The target was peptidyl-tRNA hydrolase from the mayfly Cloeon dipterum, or possibly one domain of it. Its site consisted of a helical face, a neighbouring strand and nearby loops, where an 87-residue minibinder lay. Every structure was modelled, so each effect on binding is a prediction rather than a measurement.

Target sequence: MALVVRTDLQMKKGKIAAQCCHAAVGCYRQALRDTPELLAKWEMVGEPKIVLKCESELDMFDLHAKAMTLGFNTVLIRDAGHTQVAPGTVTALGVGPGEVESLVKGLKLL

Starting binder sequence: MSDELIREIVDFLEDYGQEIADAIGNMTVRVSIEGDRISASVSANGKSFRESASISDDDSRKRVILRGLLAVFDALQEALREKRRSQ

Modelled complex:
Amino acid sequence: MALVVRTDLQMKKGKIAAQCCHAAVGCYRQALRDTPELLAKWEMVGEPKIVLKCESELDMFDLHAKAMTLGFNTVLIRDAGHTQVAPGTVTALGVGPGEVESLVKGLKLL
Amino acid sequence: MSDELIREIVDFLEDYGQEIADAIGNMTVRVSIEGDRISASVSANGKSFRESASISDDDSRKRVILRGLLAVFDALQEALREKRRSQ
């Protein structure tokens, strides 16, 4: 499972952590519905996650689109706008669980 | 919002969504703005999936595009889920 956060929003550590949690839960819910055998396999190997960064909204949208075309579970996280960012701001992306390495190969670790 | 701006936003979102739909295959994307709603519709396998969001006349061009783009993504994901079930 890949968790991608926008560093261009300059969110503090606590908010970044919360957005990663939203993305992980969103991916879990989608996988439970759509790919339950893949989800069970991922759970059995210890729920591996990587946290990555991207620096633009458009790059995050393009990654989400690419994940869809490659058949990954993918979720965009929209913030409610209570702190640090405007309401409805896309803050994070979750992809997987699955073999996400090729999709996120060019991204840097947070 | 002017009719020209509406047409530009709709054309952009349809073109962006249709490029994704073409990469997936056998999907058609349509976008409309009607009153205070922006809607995306994705047709696949004879079924249609519609997602929409509220907009206001005070919303910036950027905010309207964002809401429309998120509706496009949501409609594409519903259509993709249906396509997988039919395989």

The target's helix presented Phe61, His64, Ala65, Met68 and Thr69, with Leu76 and Arg78 on the adjacent strand and Val90 in a loop. The binder met this largely nonpolar surface mainly with its second helix, from Arg63 to Arg85, while its first helix touched the target's Asp62, Ala65 and Thr69. Each trial made one or two swaps in the template, meaning the best design so far, and was compared with it.

## Trial 1: L70W

L70W was predicted to destabilize the complex greatly. Leu70, on the binder's second helix, had rested against the target's Arg78 and Val90. With tryptophan there, no reliable binding arrangement emerged. The larger ring may not have fitted in this template, though no contacts were available to check that.

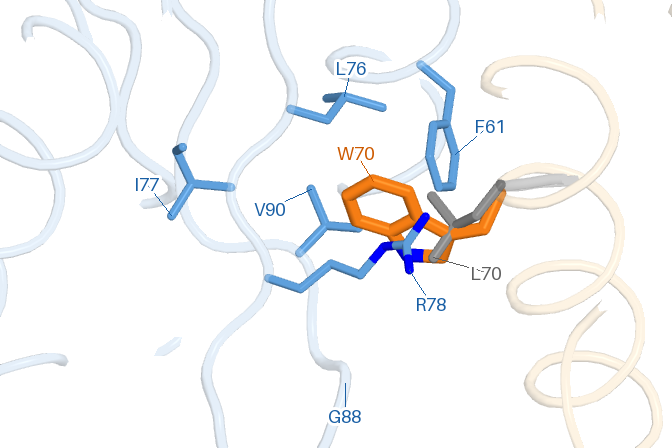
L70W near the target's Phe61, Leu76, Arg78 and Val90, with the old side chain gray, the new one orange and target residues blue. The close-ups each come from a single predicted structure, whose polar contacts are dashed; the discussion ignores those that don't recur across predictions.

## Trial 2: L70Q+F73M

Predicted binding fell sharply with L70Q+F73M. The binder's Phe73 had covered the target's Phe61, His64, Ala65, Met68 and Leu76, and the variant could not be placed with confidence. Losing that ring while making position 70 polar plausibly weakened the nonpolar centre, but the two effects could not be separated.

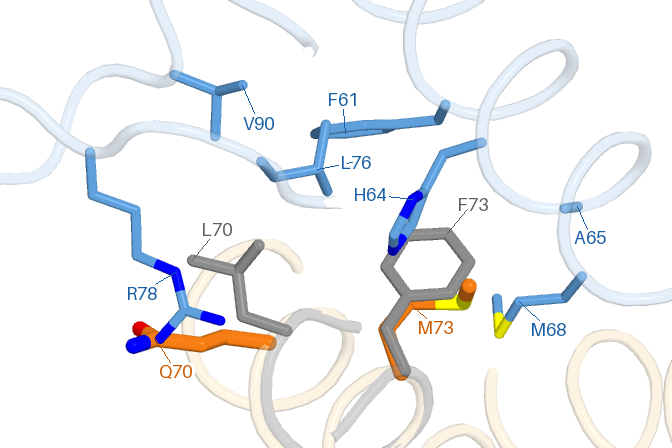
L70Q+F73M laid onto the earlier pose, beside the target's Phe61, His64, Met68, Arg78 and Val90.

## Trial 3: Q77N

Q77N reduced predicted binding. The binder's Gln77 had touched the target's Met68 and hydrogen-bonded to the backbone of Thr74. Asparagine, one carbon shorter, kept the packing but lost the bond, probably for lack of reach. A new salt bridge from the binder's Arg84 to the target's Asp34 did not compensate.

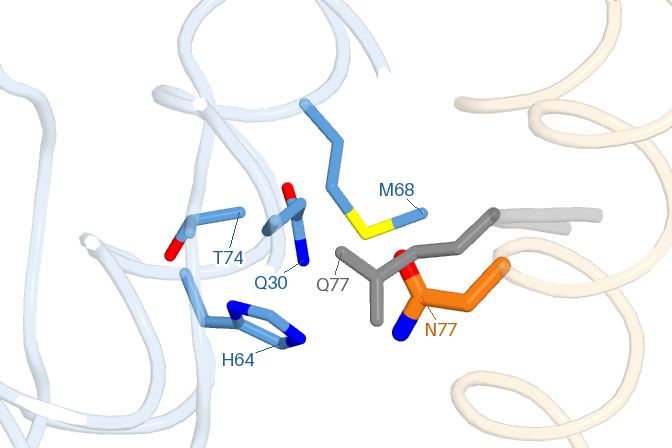
Q77N with the target's Gln30, His64, Met68 and Thr74.

## Trial 4: E78L

With E78L, predicted binding was greatly reduced. Neither side chain at this second-helix position touched the target steadily, so direct contacts offered no explanation. Elsewhere, the binder's Phe12 and Tyr16 gained packing while Ile20, Ala23 and Phe73 lost some, hinting that the binder had shifted.

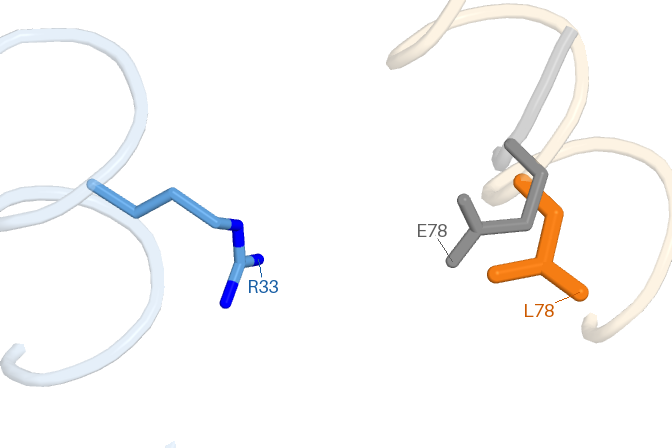
E78L with the target's Arg33.

## Trial 5: L69M

L69M was predicted to stabilize the complex and became the template. The binder's Leu69 had touched only the target's Phe61, whereas the longer, flexible methionine also reached Leu58. That wider nonpolar contact apparently outweighed the loss of a hydrogen bond between the binder's Tyr16 and the target's Asp62.

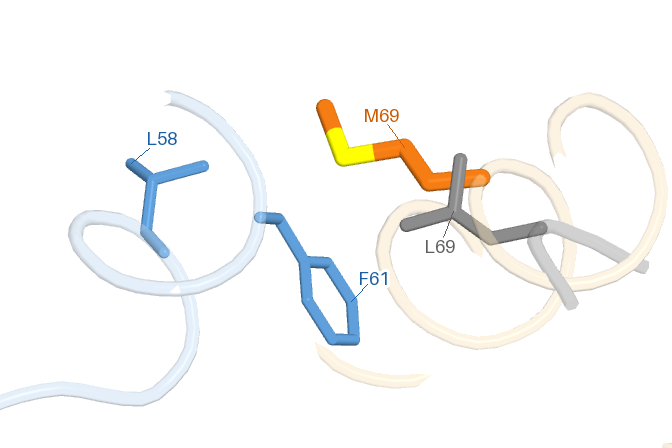
L69M with the target's Leu58 and Phe61.

## Trial 6: A53E+F73H

A53E+F73H improved predicted binding, and both swaps were carried forward. On the binder's third strand, Ala53 had made no steady contact, but Glu53 formed a salt bridge with the target's Arg78. The binder's His73 kept a ring against the target's Phe61, His64 and Ala65, giving up Met68 and Leu76 in this model but adding a hydrogen bond to His64.

The binder's Gln77 also bonded to His64, and its Ile24 and Leu76 took up packing on Met68. Both swaps gave polar target residues a partner, so either could have supplied the gain.

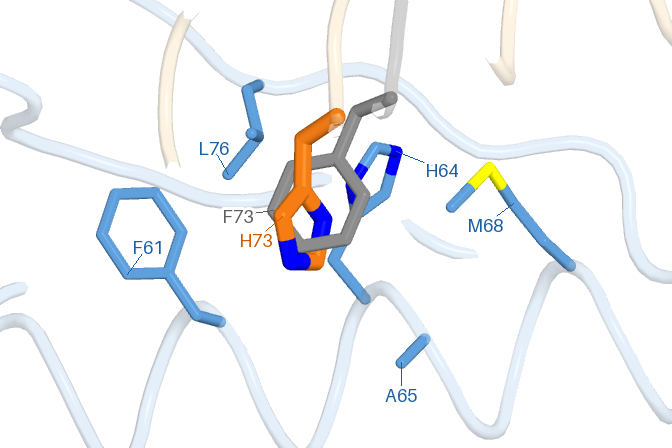
F73H with the target's Phe61, His64, Ala65, Met68 and Leu76.

## Trial 7: L66W+D74N

A large drop in predicted binding followed L66W+D74N. The binder's Leu66 had lain against the target's Glu57, Leu58 and Phe61, but the bulkier tryptophan touched only Glu57. Further along the helix, neutral Asn74 lost the salt bridge that Asp74 had made with the target's Arg78. Either loss could have contributed.

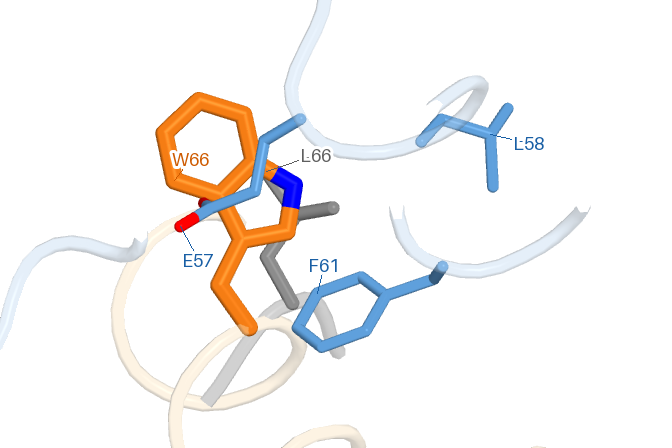
L66W with the target's Glu57, Leu58 and Phe61.

## Trial 8: A23V

A23V left predicted binding essentially unchanged and was not kept. On the binder's first helix, alanine and valine both met the target's Thr69. The extra methyl groups found no new partner, while the binder's Ile24 and Arg84 each lost a contact.

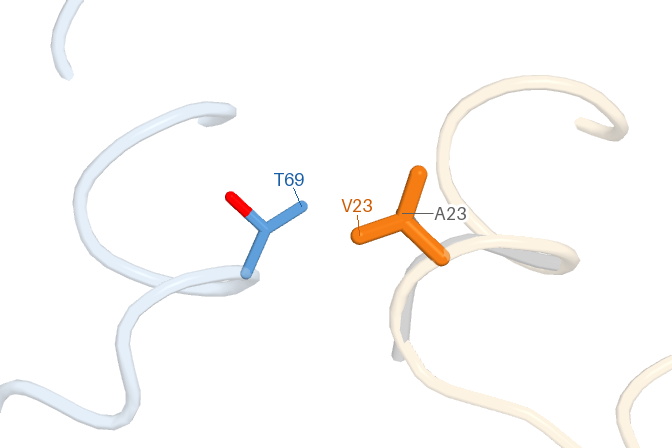
A23V with the target's Thr69.

## Trial 9: I20L+R84H

The pair I20L+R84H was predicted to destabilize the complex. The binder's Leu20 touched the target's Ala65, as isoleucine had. The shorter His84 lay against the target's Asp34 and lost arginine's hydrogen bond to the Gly71 backbone, and the binder's Gln77 lost its bond to Thr74. These changes made position 84 the likelier cause, without isolating it.

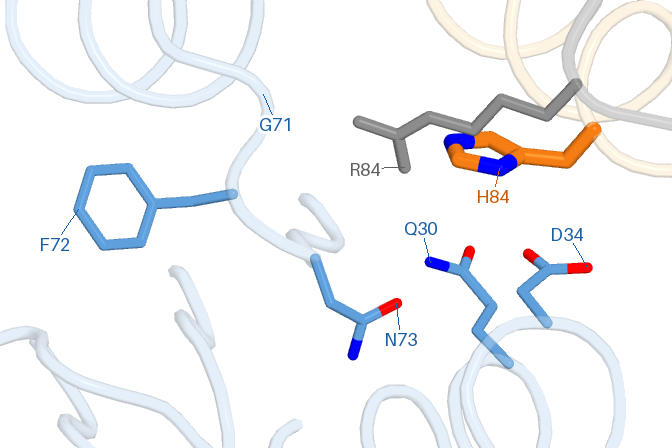
R84H with the target's Gln30, Asp34, Gly71 and Phe72.

## Trial 10: M69R

Predicted binding was reduced by M69R. Arginine still touched the target's Phe61 but no longer Leu58, and the binder's Leu66 also lost Leu58. A charged tip probably suited this nonpolar patch less well than methionine did.

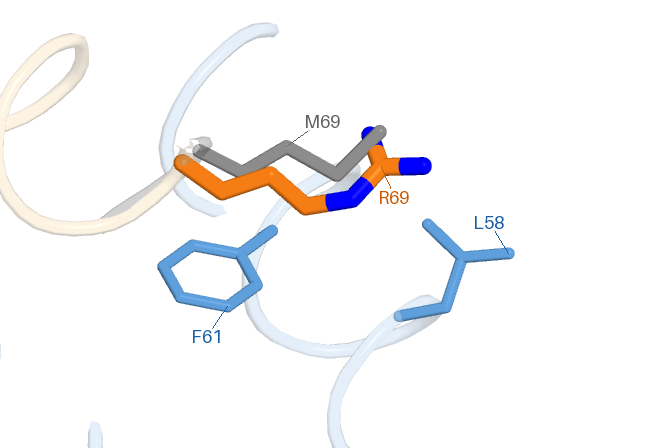
M69R with the target's Leu58 and Phe61.

## Trial 11: L70V+R84K

L70V+R84K lowered predicted binding. At binder position 70, the smaller valine retained the target's Phe61 and Arg78 but fell short of Val90. Lys84 preserved arginine's charge, yet only grazed the target's Gly71 and Phe72, without the backbone hydrogen bond. Both swaps thinned the interface, so neither could be singled out.

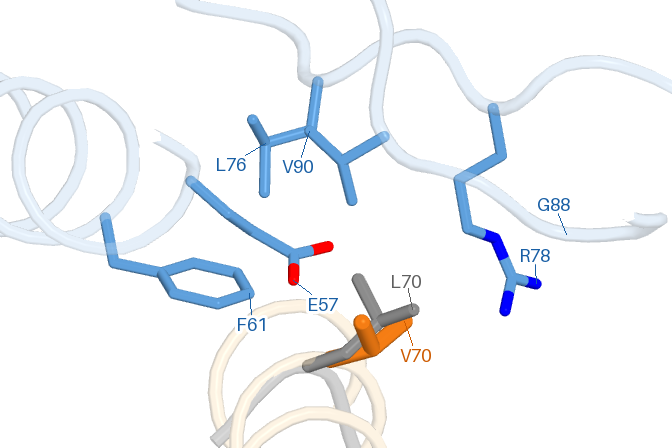
L70V with the target's Phe61, Leu76, Arg78 and Val90.

## Trial 12: I24M+Q77L

I24M+Q77L was predicted to destabilize the complex severely. On the binder's first helix, Met24 kept isoleucine's contact with the target's Met68 but lost Thr69. The binder's Leu77 touched Met68 but could not replace glutamine's hydrogen bonds to the target's His64 and Thr74 backbone. Together with Q77N, this suggested that position 77 needed both length and a polar tip, although I24M may have shared the blame.

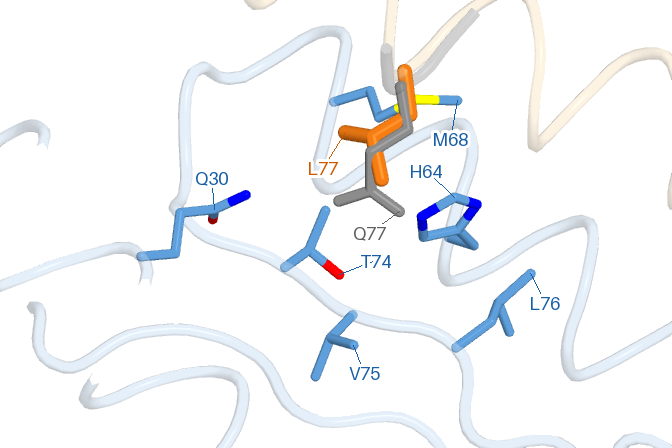
Q77L with the target's His64, Met68 and Thr74.

## Trial 13: L70F+L76P

With L70F+L76P, predicted binding was far weaker. The binder's Leu70 had touched the target's Phe61, Arg78 and Val90, and its Leu76 had touched Met68, but the variant found no dependable pose. Proline lacks the backbone hydrogen that holds a helix together and could have distorted this one, so the result said little about phenylalanine.

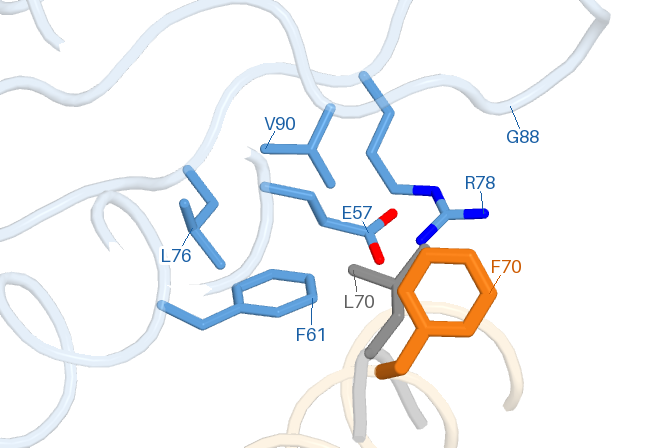
L70F with the target's Phe61, Leu76, Arg78 and Val90.

## Trial 14: L70W+D74Q

L70W+D74Q improved predicted binding and became the template. The binder's Trp70 kept leucine's contacts with the target's Phe61, Arg78 and Val90 and extended to Leu76. Gln74 gave up aspartate's salt bridge to Arg78 and merely brushed the target's Leu76, while the binder's Gln77 regained Met68.

L70W alone had fared very poorly in trial 1, but here it came with Glu53, Met69, His73 and Gln74. The smaller ring at 73 may have made room, or the swap at 74 may have helped, but neither idea was tested separately. A swap's value evidently could depend on the rest of the binder.

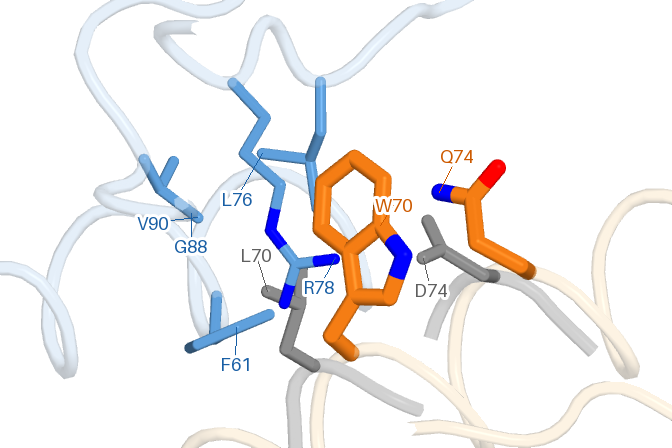
L70W+D74Q with the target's Phe61, Leu76, Arg78 and Val90.

## Trial 15: Y16I+H73Y

Predicted binding suffered heavily under Y16I+H73Y. The binder's Tyr16 had only skimmed the target's Phe61, and isoleucine made no steady contact. In this template, the binder's His73 had touched the target's Phe61, His64, Ala65, Met68 and Leu76. Tyrosine lost Leu76 and His64, including the hydrogen bond, which pointed to position 73 without proving it responsible.

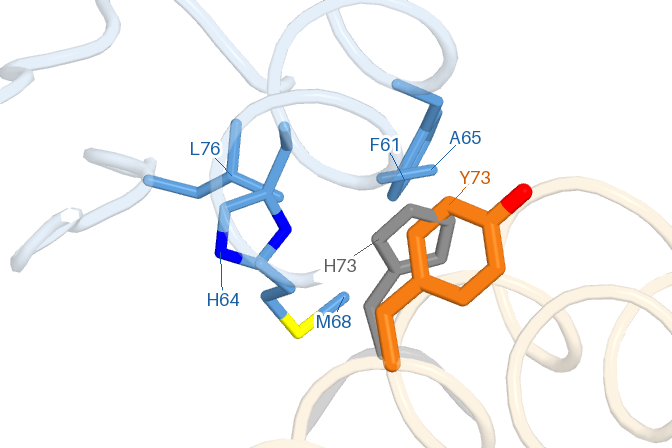
H73Y with the target's Phe61, His64, Ala65, Met68 and Leu76.

## Trial 16: H73W+R84H

H73W+R84H was predicted to destabilize the complex greatly. The swaps removed the binder's central histidine and the arginine resting on the target's Gly71, and the resulting placement was too uncertain to interpret. A second large ring one turn from the binder's Trp70 may have caused crowding, but R84H had also appeared in an earlier unfavorable pair.

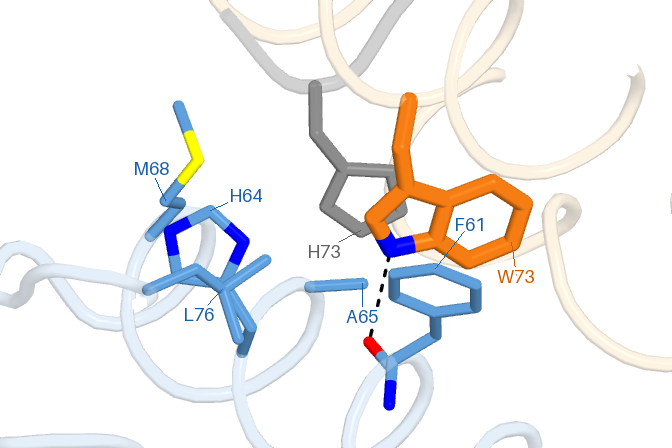
H73W with the target's Phe61, His64, Ala65, Met68 and Leu76.

## Trial 17: L76E

L76E brought a steep decline in predicted binding. The binder's Leu76 had packed against the target's Met68, and with glutamate no trustworthy pose remained. A charge beside that nonpolar side chain would probably be costly to bury, and it might also have disturbed the binder's own packing.

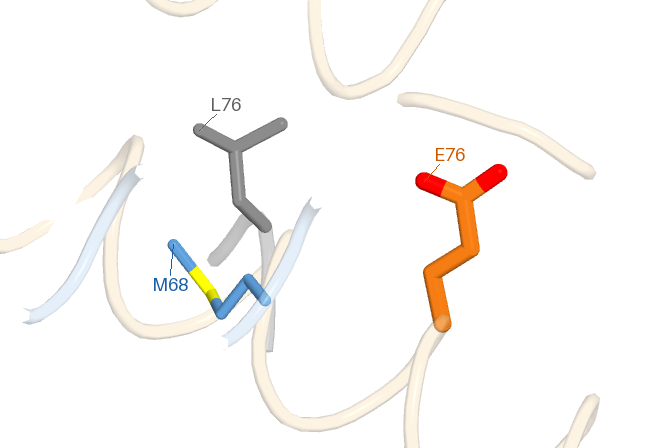
L76E laid onto the earlier pose, beside the target's Met68.

## The resulting design

The best design came from trial 14 and carried A53E+L69M+L70W+F73H+D74Q. Its interface was modelled with confidence, and its predicted binding was greatly improved over the start.

Final binder sequence: MSDELIREIVDFLEDYGQEIADAIGNMTVRVSIEGDRISASVSANGKSFRESESISDDDSRKRVILRGMWAVHQALQEALREKRRSQ

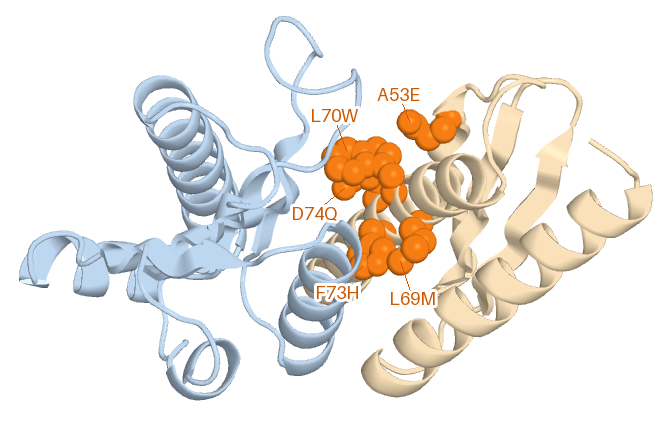
The final complex, with the target pale blue, the binder pale orange and side chains that differ from the start as orange spheres.

## What this target wanted

The predictions favored nonpolar coverage from the binder's second helix: Leu66 and Met69 over the target's Leu58 and Phe61, and Leu76 and Leu80 against Met68. At binder position 70, tryptophan spanned the target's Phe61, Leu76, Arg78 and Val90, but was favored only in the later background. The binder's Ile20, Ala23 and Ile24 added flanking contacts.

They also favored well-placed polar partners: a compact, hydrogen-bonding ring at binder position 73 for the target's His64, and glutamine at 77 reaching both His64 and the Thr74 backbone. The best design also had glutamate at 53 facing the target's Arg78 and arginine at 84 beside Gly71, though the evidence for these and for His73 came from paired swaps.

The predictions argued against charge at binder positions 69 and 76, a shorter side chain at 77, and leucine in place of Glu78, despite its lack of steady target contact. Paired trials gave more tentative warnings against tryptophan at 66, larger rings at 73, a nonpolar residue at 77 and proline within the second helix.